# Minibinder variants against a polymerase nucleotidyl transferase domain-containing protein

Target, polymerase nucleotidyl transferase domain-containing protein: MERIAYFKSPERFVREMKEHIYKVVKEFEIYIFGSAVRGDYSPGLSDIDVAIVSDEFKDRDKKLQVYDLLFEKYFHTPFEFHILTKRQWEFYRRFIGDDLVKV

Starting minibinder: MTNRERLAALRRQFLADQRELKRQVAEVRRRNARNPRVQELLDGFLEQIDSSIADVLARIRFIPPRKVHSAEKWARQVVKTLEKFIRRLA

The two are predicted to dock like this:
Amino acid sequence: MERIAYFKSPERFVREMKEHIYKVVKEFEIYIFGSAVRGDYSPGLSDIDVAIVSDEFKDRDKKLQVYDLLFEKYFHTPFEFHILTKRQWEFYRRFIGDDLVKV
Amino acid sequence: MTNRERLAALRRQFLADQRELKRQVAEVRRRNARNPRVQELLDGFLEQIDSSIADVLARIRFIPPRKVHSAEKWARQVVKTLEKFIRRLA
């Protein structure tokens, strides 16, 4: 039951995440990608992939701070977090293609 | 098992997972020896593997032991994602 609620309206939760992330990162983009965007997910098995993209993450300490923040608040959710520089995101996009939504 | 022992076990398992991921990449590289686009993708993929491994190892090193479950979850997610990408190349 609770898992399906995340899949029906994941953007609402991602907007909340943005508010927390802005406390650590001045500029970033955030995306939902994969099966949650395509609609071919299985709520009991699938995860909701979220990419947080900024070159501020060239600083590993900042990457770890954001990861700690997100895991602390969203541990018991189907969200999977990918904390990426723009170069790393460019690589991800070669696998993701158009199965993404910017939030 | 103490949380410090769990972290040590996690580090060992994650390093083993890294070795297996690189073995799978090498297999895909052999199967696609004549496809330079796949070779380029695999070079980028190895760079991504190394970067992801370094991030997780730093997490394991510096996380307070009481939060070991967070490190375990992150490590599982990284391996899962990289395996998913490998399957798309195979």

All structures and binding effects described here are computed predictions rather than measurements.

Variant 1 is p.Leu41Phe + p.His69Arg + p.Lys73Arg, with the starting minibinder as parent. Binder Leu41, in helix 2, rests on target Arg94. In helix 3, His69 touches target Phe75, while Lys73 lies against target Phe71 and Phe75 and hydrogen-bonds to the latter's backbone. The variant's predicted affinity probably stays level with that of the parent, which is retained. Phe41 adds target Phe91 and Phe95, and Arg73 adds bonds to the backbone of target Thr77 and Phe79. Salt bridges lost by binder Lys80 and Lys84 may offset these gains.

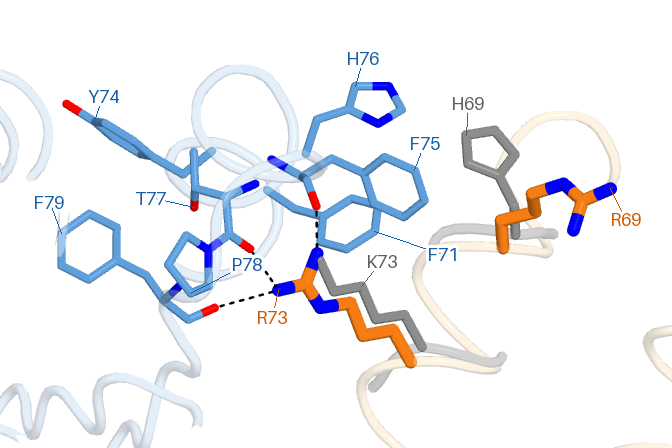
p.Lys73Arg and p.His69Arg near target Phe71, Phe75, Thr77 and Phe79, with old side chains gray, new ones orange and target residues blue. Dashes in these pictures mark polar contacts in a single prediction; a bond that most other predictions lack is treated as absent in the text.

Variant 2 is p.Ala54Trp + p.Gln77Lys + p.Phe85Tyr. Binder Ala54 grazes target Arg60, Gln77 hydrogen-bonds to target Tyr67 and touches target Phe71 and Glu80, and Phe85 sits against target Tyr92 and Phe95. This variant is one to drop, as it is predicted to bind far worse. It cannot be placed reliably on the target, so there are no new contacts to explain the loss or single out a mutation.

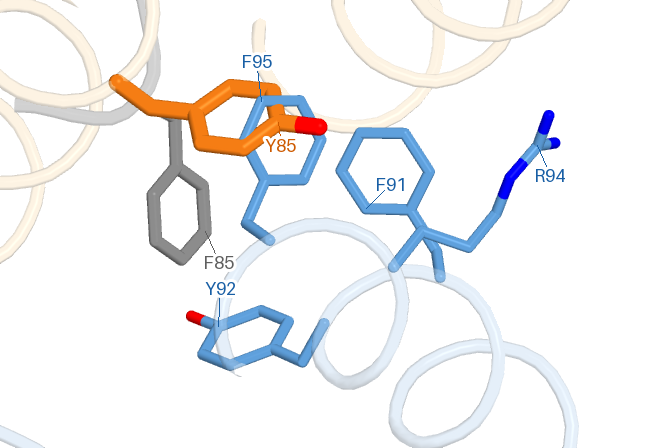
p.Phe85Tyr, overlaid on the parent's pose, beside target Phe91, Tyr92, Arg94 and Phe95.

Variant 3 is p.Glu47Ala + p.Ser70Ala + p.Trp74Phe. Binder Glu47 forms a salt bridge with target Arg87, and Ser70 brushes target Phe71 and Phe75. Binder Trp74 covers target Leu64, Tyr67 and Phe71, with a hydrogen bond to the tyrosine. If these mutations were made, binding would be expected to suffer, so the parent stays. Ala47 has no lasting target contact, and Phe74 keeps only target Tyr67. The missing salt bridge, the reduced packing or both could be responsible.

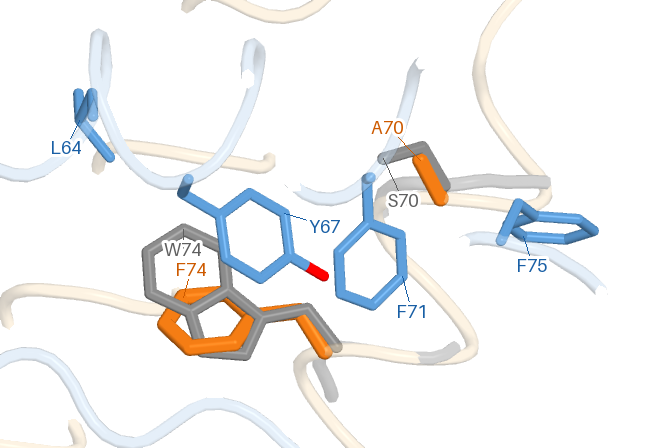
p.Trp74Phe and p.Ser70Ala with target Leu64, Tyr67, Phe71 and Phe75.

Variant 4 is p.Glu40Ile + p.Ser70Pro + p.Phe85Asp. Binder Glu40 pairs with target Arg94, Ser70 lightly touches target Phe71 and Phe75, and Phe85 meets target Tyr92 and Phe95. When these mutations are applied, modelled binding weakens greatly, and they are discarded. Ile40 loses the salt bridge, Pro70 settles against both phenylalanines, and Asp85 trades aromatic packing for a hydrogen bond to target Tyr92. Placing a charge on a hydrophobic patch is a plausible cost, though its effect is not isolated.

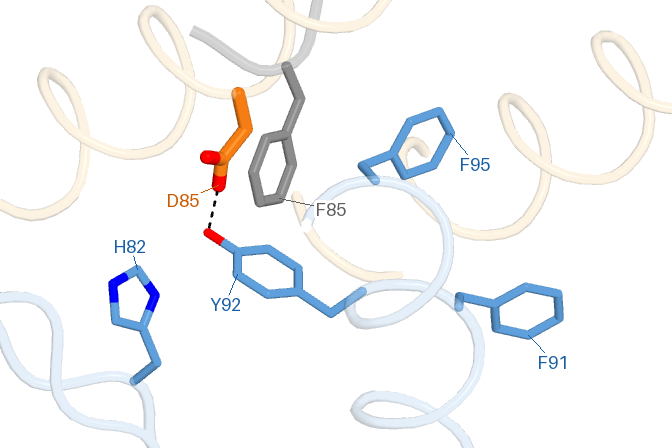
p.Phe85Asp among target His82, Phe91, Tyr92 and Phe95.

Variant 5 is p.Leu41Lys + p.Asp55Phe + p.Gln77Arg. Binder Leu41 leans on target Arg94, Asp55 forms salt bridges with target Arg60 and Lys63, and Gln77 contacts target Tyr67, Phe71 and Glu80. With these mutations, the computed complex seems much more loosely bound, and the parent stands. No dependable binding arrangement emerges. Removing an acid from two basic partners, or putting lysine beside an arginine, could hurt, but both explanations are conjecture.

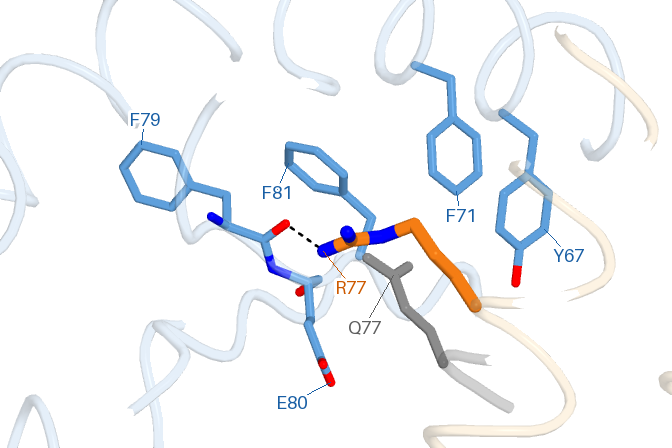
p.Gln77Arg near target Tyr67, Phe71 and Glu80.

Variant 6 is p.Glu40Gln, which neutralizes the binder residue paired with target Arg94. If it is engineered into the binder, the target is expected to find an essentially unchanged partner, and Glu40 is kept. Gln40 makes no persistent target contact. The salt bridge therefore seems to contribute little, as is common where water competes for charged groups.

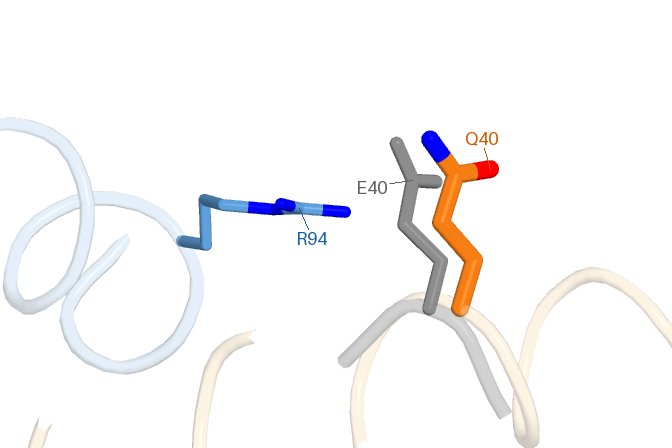
p.Glu40Gln beside target Arg94.

Variant 7 is p.His69Arg alone, at the binder position that rests on target Phe75. Its predicted affinity is about level with the parent's, so it is not carried forward. Arg69 lies against the same ring, while binder Gln77 loses contact with target Phe71. Histidine and arginine both offer a flat surface to an aromatic ring, which may make them interchangeable here.

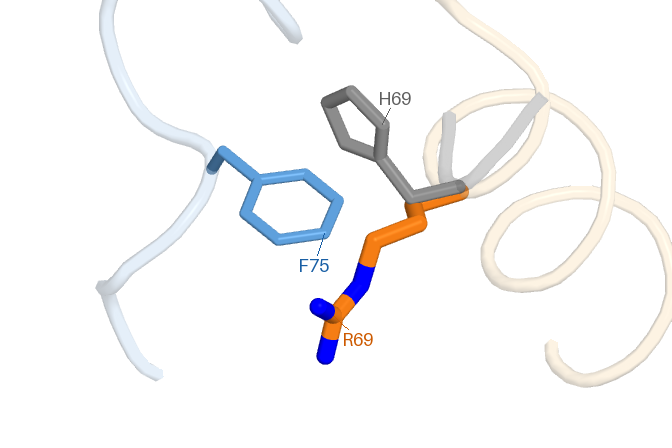
p.His69Arg next to target Phe75.

Variant 8 is p.Lys73Ile. Binder Lys73 runs along target Phe71 and Phe75 and bonds to the latter's backbone. The prediction is no gain and no loss in binding, leaving the parent in place. Ile73 still touches both rings but cannot make the hydrogen bond, and binder Trp74 loses its bond to target Tyr67. Nonpolar contact may be the main job of position 73.

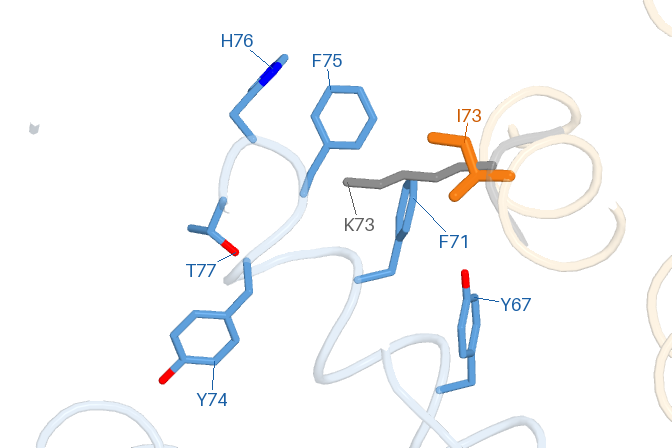
p.Lys73Ile with target Tyr67, Phe71 and Phe75.

Variant 9 is p.Arg59Phe, in helix 2. Binder Arg59 touches target Leu64 and forms a salt bridge with target Asp68. If this mutation were made, binding would be expected to improve, and the variant becomes the parent. Phe59 lies against both target residues, while Lys67 in the binder's loop picks up a salt bridge to target Asp68. The ring probably gives the leucine better hydrophobic cover, and the acid still has a partner.

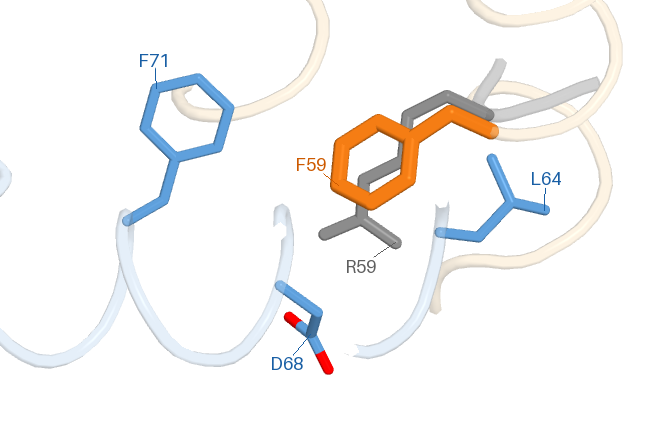
p.Arg59Phe near target Leu64, Asp68 and Phe71.

Variant 10 is p.Phe59Val, replacing the binder ring that now sits on target Leu64 and Asp68. When it is applied, the predicted hold on the target weakens, so Phe59 stays. Val59 reaches only target Leu64, and binder Trp74 loses contact with that leucine. Hydrophobicity alone appears insufficient: the position probably also needs the reach of a larger side chain.

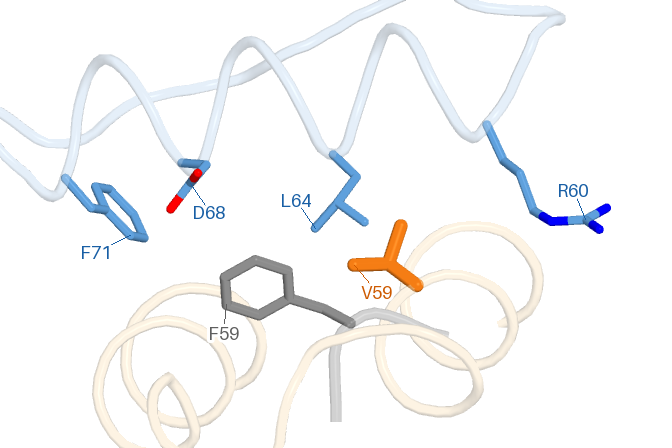
p.Phe59Val with target Arg60, Leu64, Asp68 and Phe71.

Variant 11 is p.Lys84Arg, in helix 3. In the current parent, binder Lys84 only skims target Asp49. With this mutation, the modelled complex seems just as tightly bound, and the parent is unchanged. Arg84 does form a salt bridge with the aspartate, but the cost of stripping water from both charges may cancel their attraction.

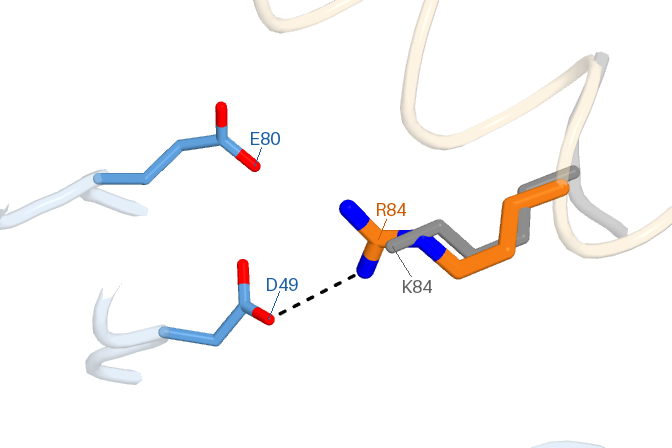
p.Lys84Arg beside target Asp49 and Glu80.

Variant 12 is p.Ala58Phe. Binder Ala58, in helix 2, makes marginal contact with target Arg60 and Leu64. If phenylalanine is engineered in, the target is predicted to find the binder neither a tighter nor a looser partner, so Ala58 remains. Phe58 rests on target Arg60 and Asp61, binder Phe59 exchanges target Asp68 for target Tyr67, and binder Trp74 leaves target Leu64. The added bulk seems to redistribute packing without improving it.

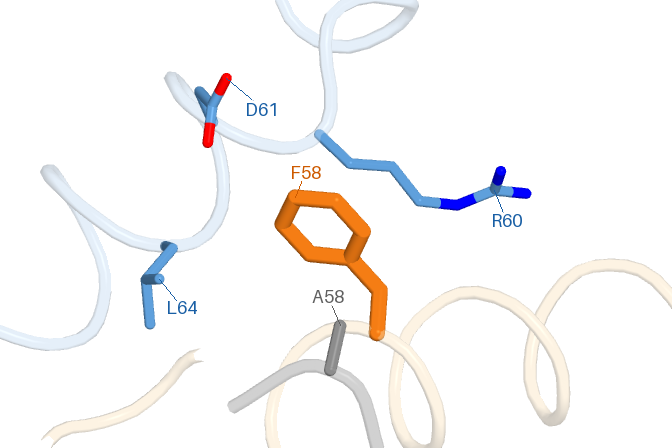
p.Ala58Phe near target Arg60, Asp61 and Leu64.

Variant 13 is p.Phe14Ser. Binder Phe14 belongs to helix 1 and has no stable contact with the target. The variant's computed affinity probably rises above the parent's, making it the new parent. Ser14 does not engage the target either, but binder Ala58 now rests on target Arg60 and binder Phe59 reaches target Phe71. The helices may settle differently, although no direct contact explains the result.

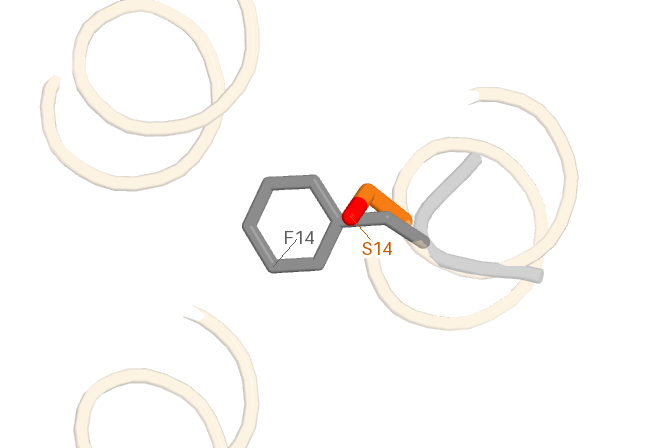
p.Phe14Ser, with no target residue near enough to be drawn.

Variant 14 is p.Gln48Tyr, in helix 2. In this parent, binder Gln48 lies against target Phe91. The variant brings neither gain nor loss in predicted binding and is set aside. Tyr48 spreads over target Leu84, Gln88, Phe91 and Tyr92 and hydrogen-bonds to the last. The contacts do not show why this wider footprint gives no advantage.

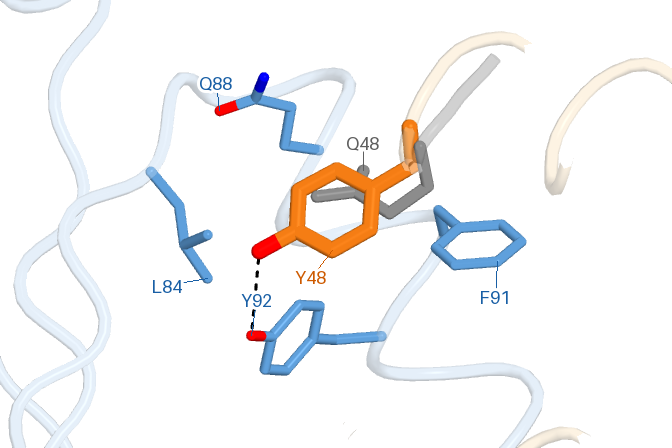
p.Gln48Tyr among target Leu84, Gln88, Phe91 and Tyr92.

Variant 15 is p.Lys80Asn. Binder Lys80, in helix 3, forms salt bridges with target Asp47 and Glu80. If this mutation were made, predicted binding would be essentially untouched, and the parent is kept. The shorter, neutral Asn80 holds neither acid, suggesting that these charge pairs add little net stability.

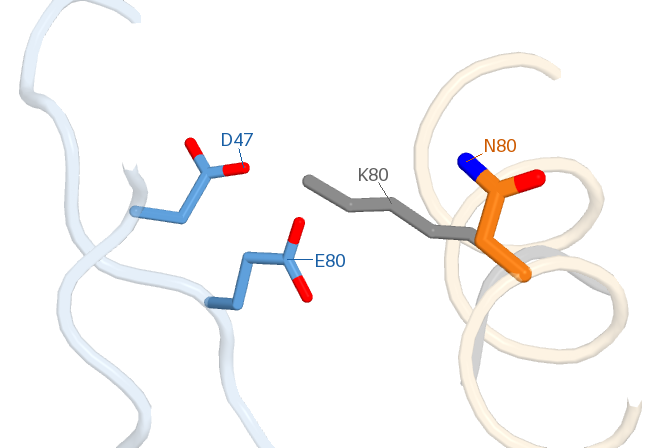
p.Lys80Asn beside target Asp47 and Glu80.

Variant 16 is p.Phe45Ile + p.Ser70Ala + p.Trp74Phe. Binder Phe45 contacts target Phe91 and Phe95, and Ser70 touches target Phe71. Binder Trp74 spans target Leu64, Tyr67 and Phe71, hydrogen-bonding to the tyrosine. When these mutations are applied, binding is predicted to strengthen, and all are kept. Ile45 and Ala70 retain their predecessors' partners, Phe74 sits on target Tyr67 and Phe71, and binder Gln48 shifts from target Phe91 to target Tyr92. Variant 3 shares two of these mutations but fares worse than its parent. The difference could lie in Ile45, in keeping Glu47, or in a parent whose Phe59 already covers target Leu64.

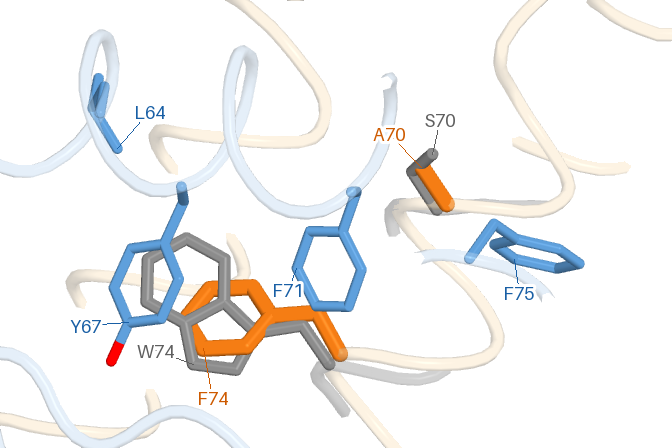
p.Trp74Phe and p.Ser70Ala beside target Leu64, Tyr67, Phe71 and Phe75.

The best design overall is variant 16, which is predicted to bind far better than the starting minibinder and has a confidently modelled interface. It carries p.Phe14Ser + p.Phe45Ile + p.Arg59Phe + p.Ser70Ala + p.Trp74Phe.

Final sequence: MTNRERLAALRRQSLADQRELKRQVAEVRRRNARNPRVQELLDGILEQIDSSIADVLAFIRFIPPRKVHAAEKFARQVVKTLEKFIRRLA

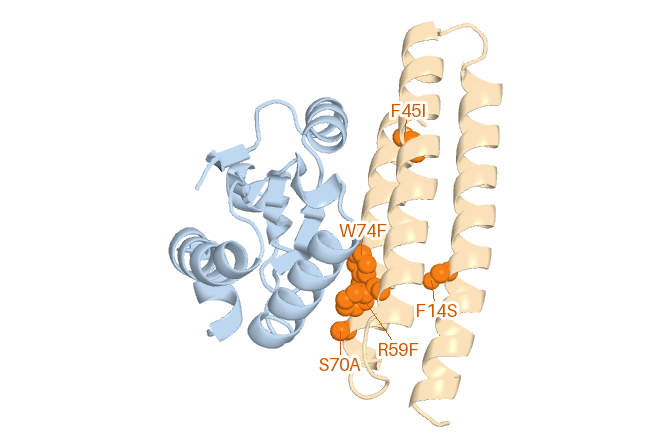
The final complex, with the target pale blue, the binder pale orange and side chains that differ from the start as orange spheres.

The predictions favor a binder whose helices 2 and 3 cover two hydrophobic target patches. Target Leu64, Tyr67, Phe71 and Phe75 are met by binder Phe59, Ala70 and Phe74, along with the more tolerant positions 69 and 73. The clearest preference is at binder position 59, where phenylalanine outranks both arginine and valine. Target Phe91, Tyr92 and Phe95 are met by the nonpolar binder residues Leu41, Ile45, Phe85 and Leu89. Away from the interface, serine is favored over phenylalanine at binder position 14.

The favored design also keeps binder Glu47 and Asp55 opposite basic target residues, and neutral Gln77 beside target Phe71 and Glu80. Replacing any of these, or binder Phe85, accompanies weaker predicted binding and is best avoided, though each is only changed in combination. Salt bridges at binder positions 40, 80 and 84 appear individually optional, and added aromatic bulk at 48 or 58 brings no predicted benefit.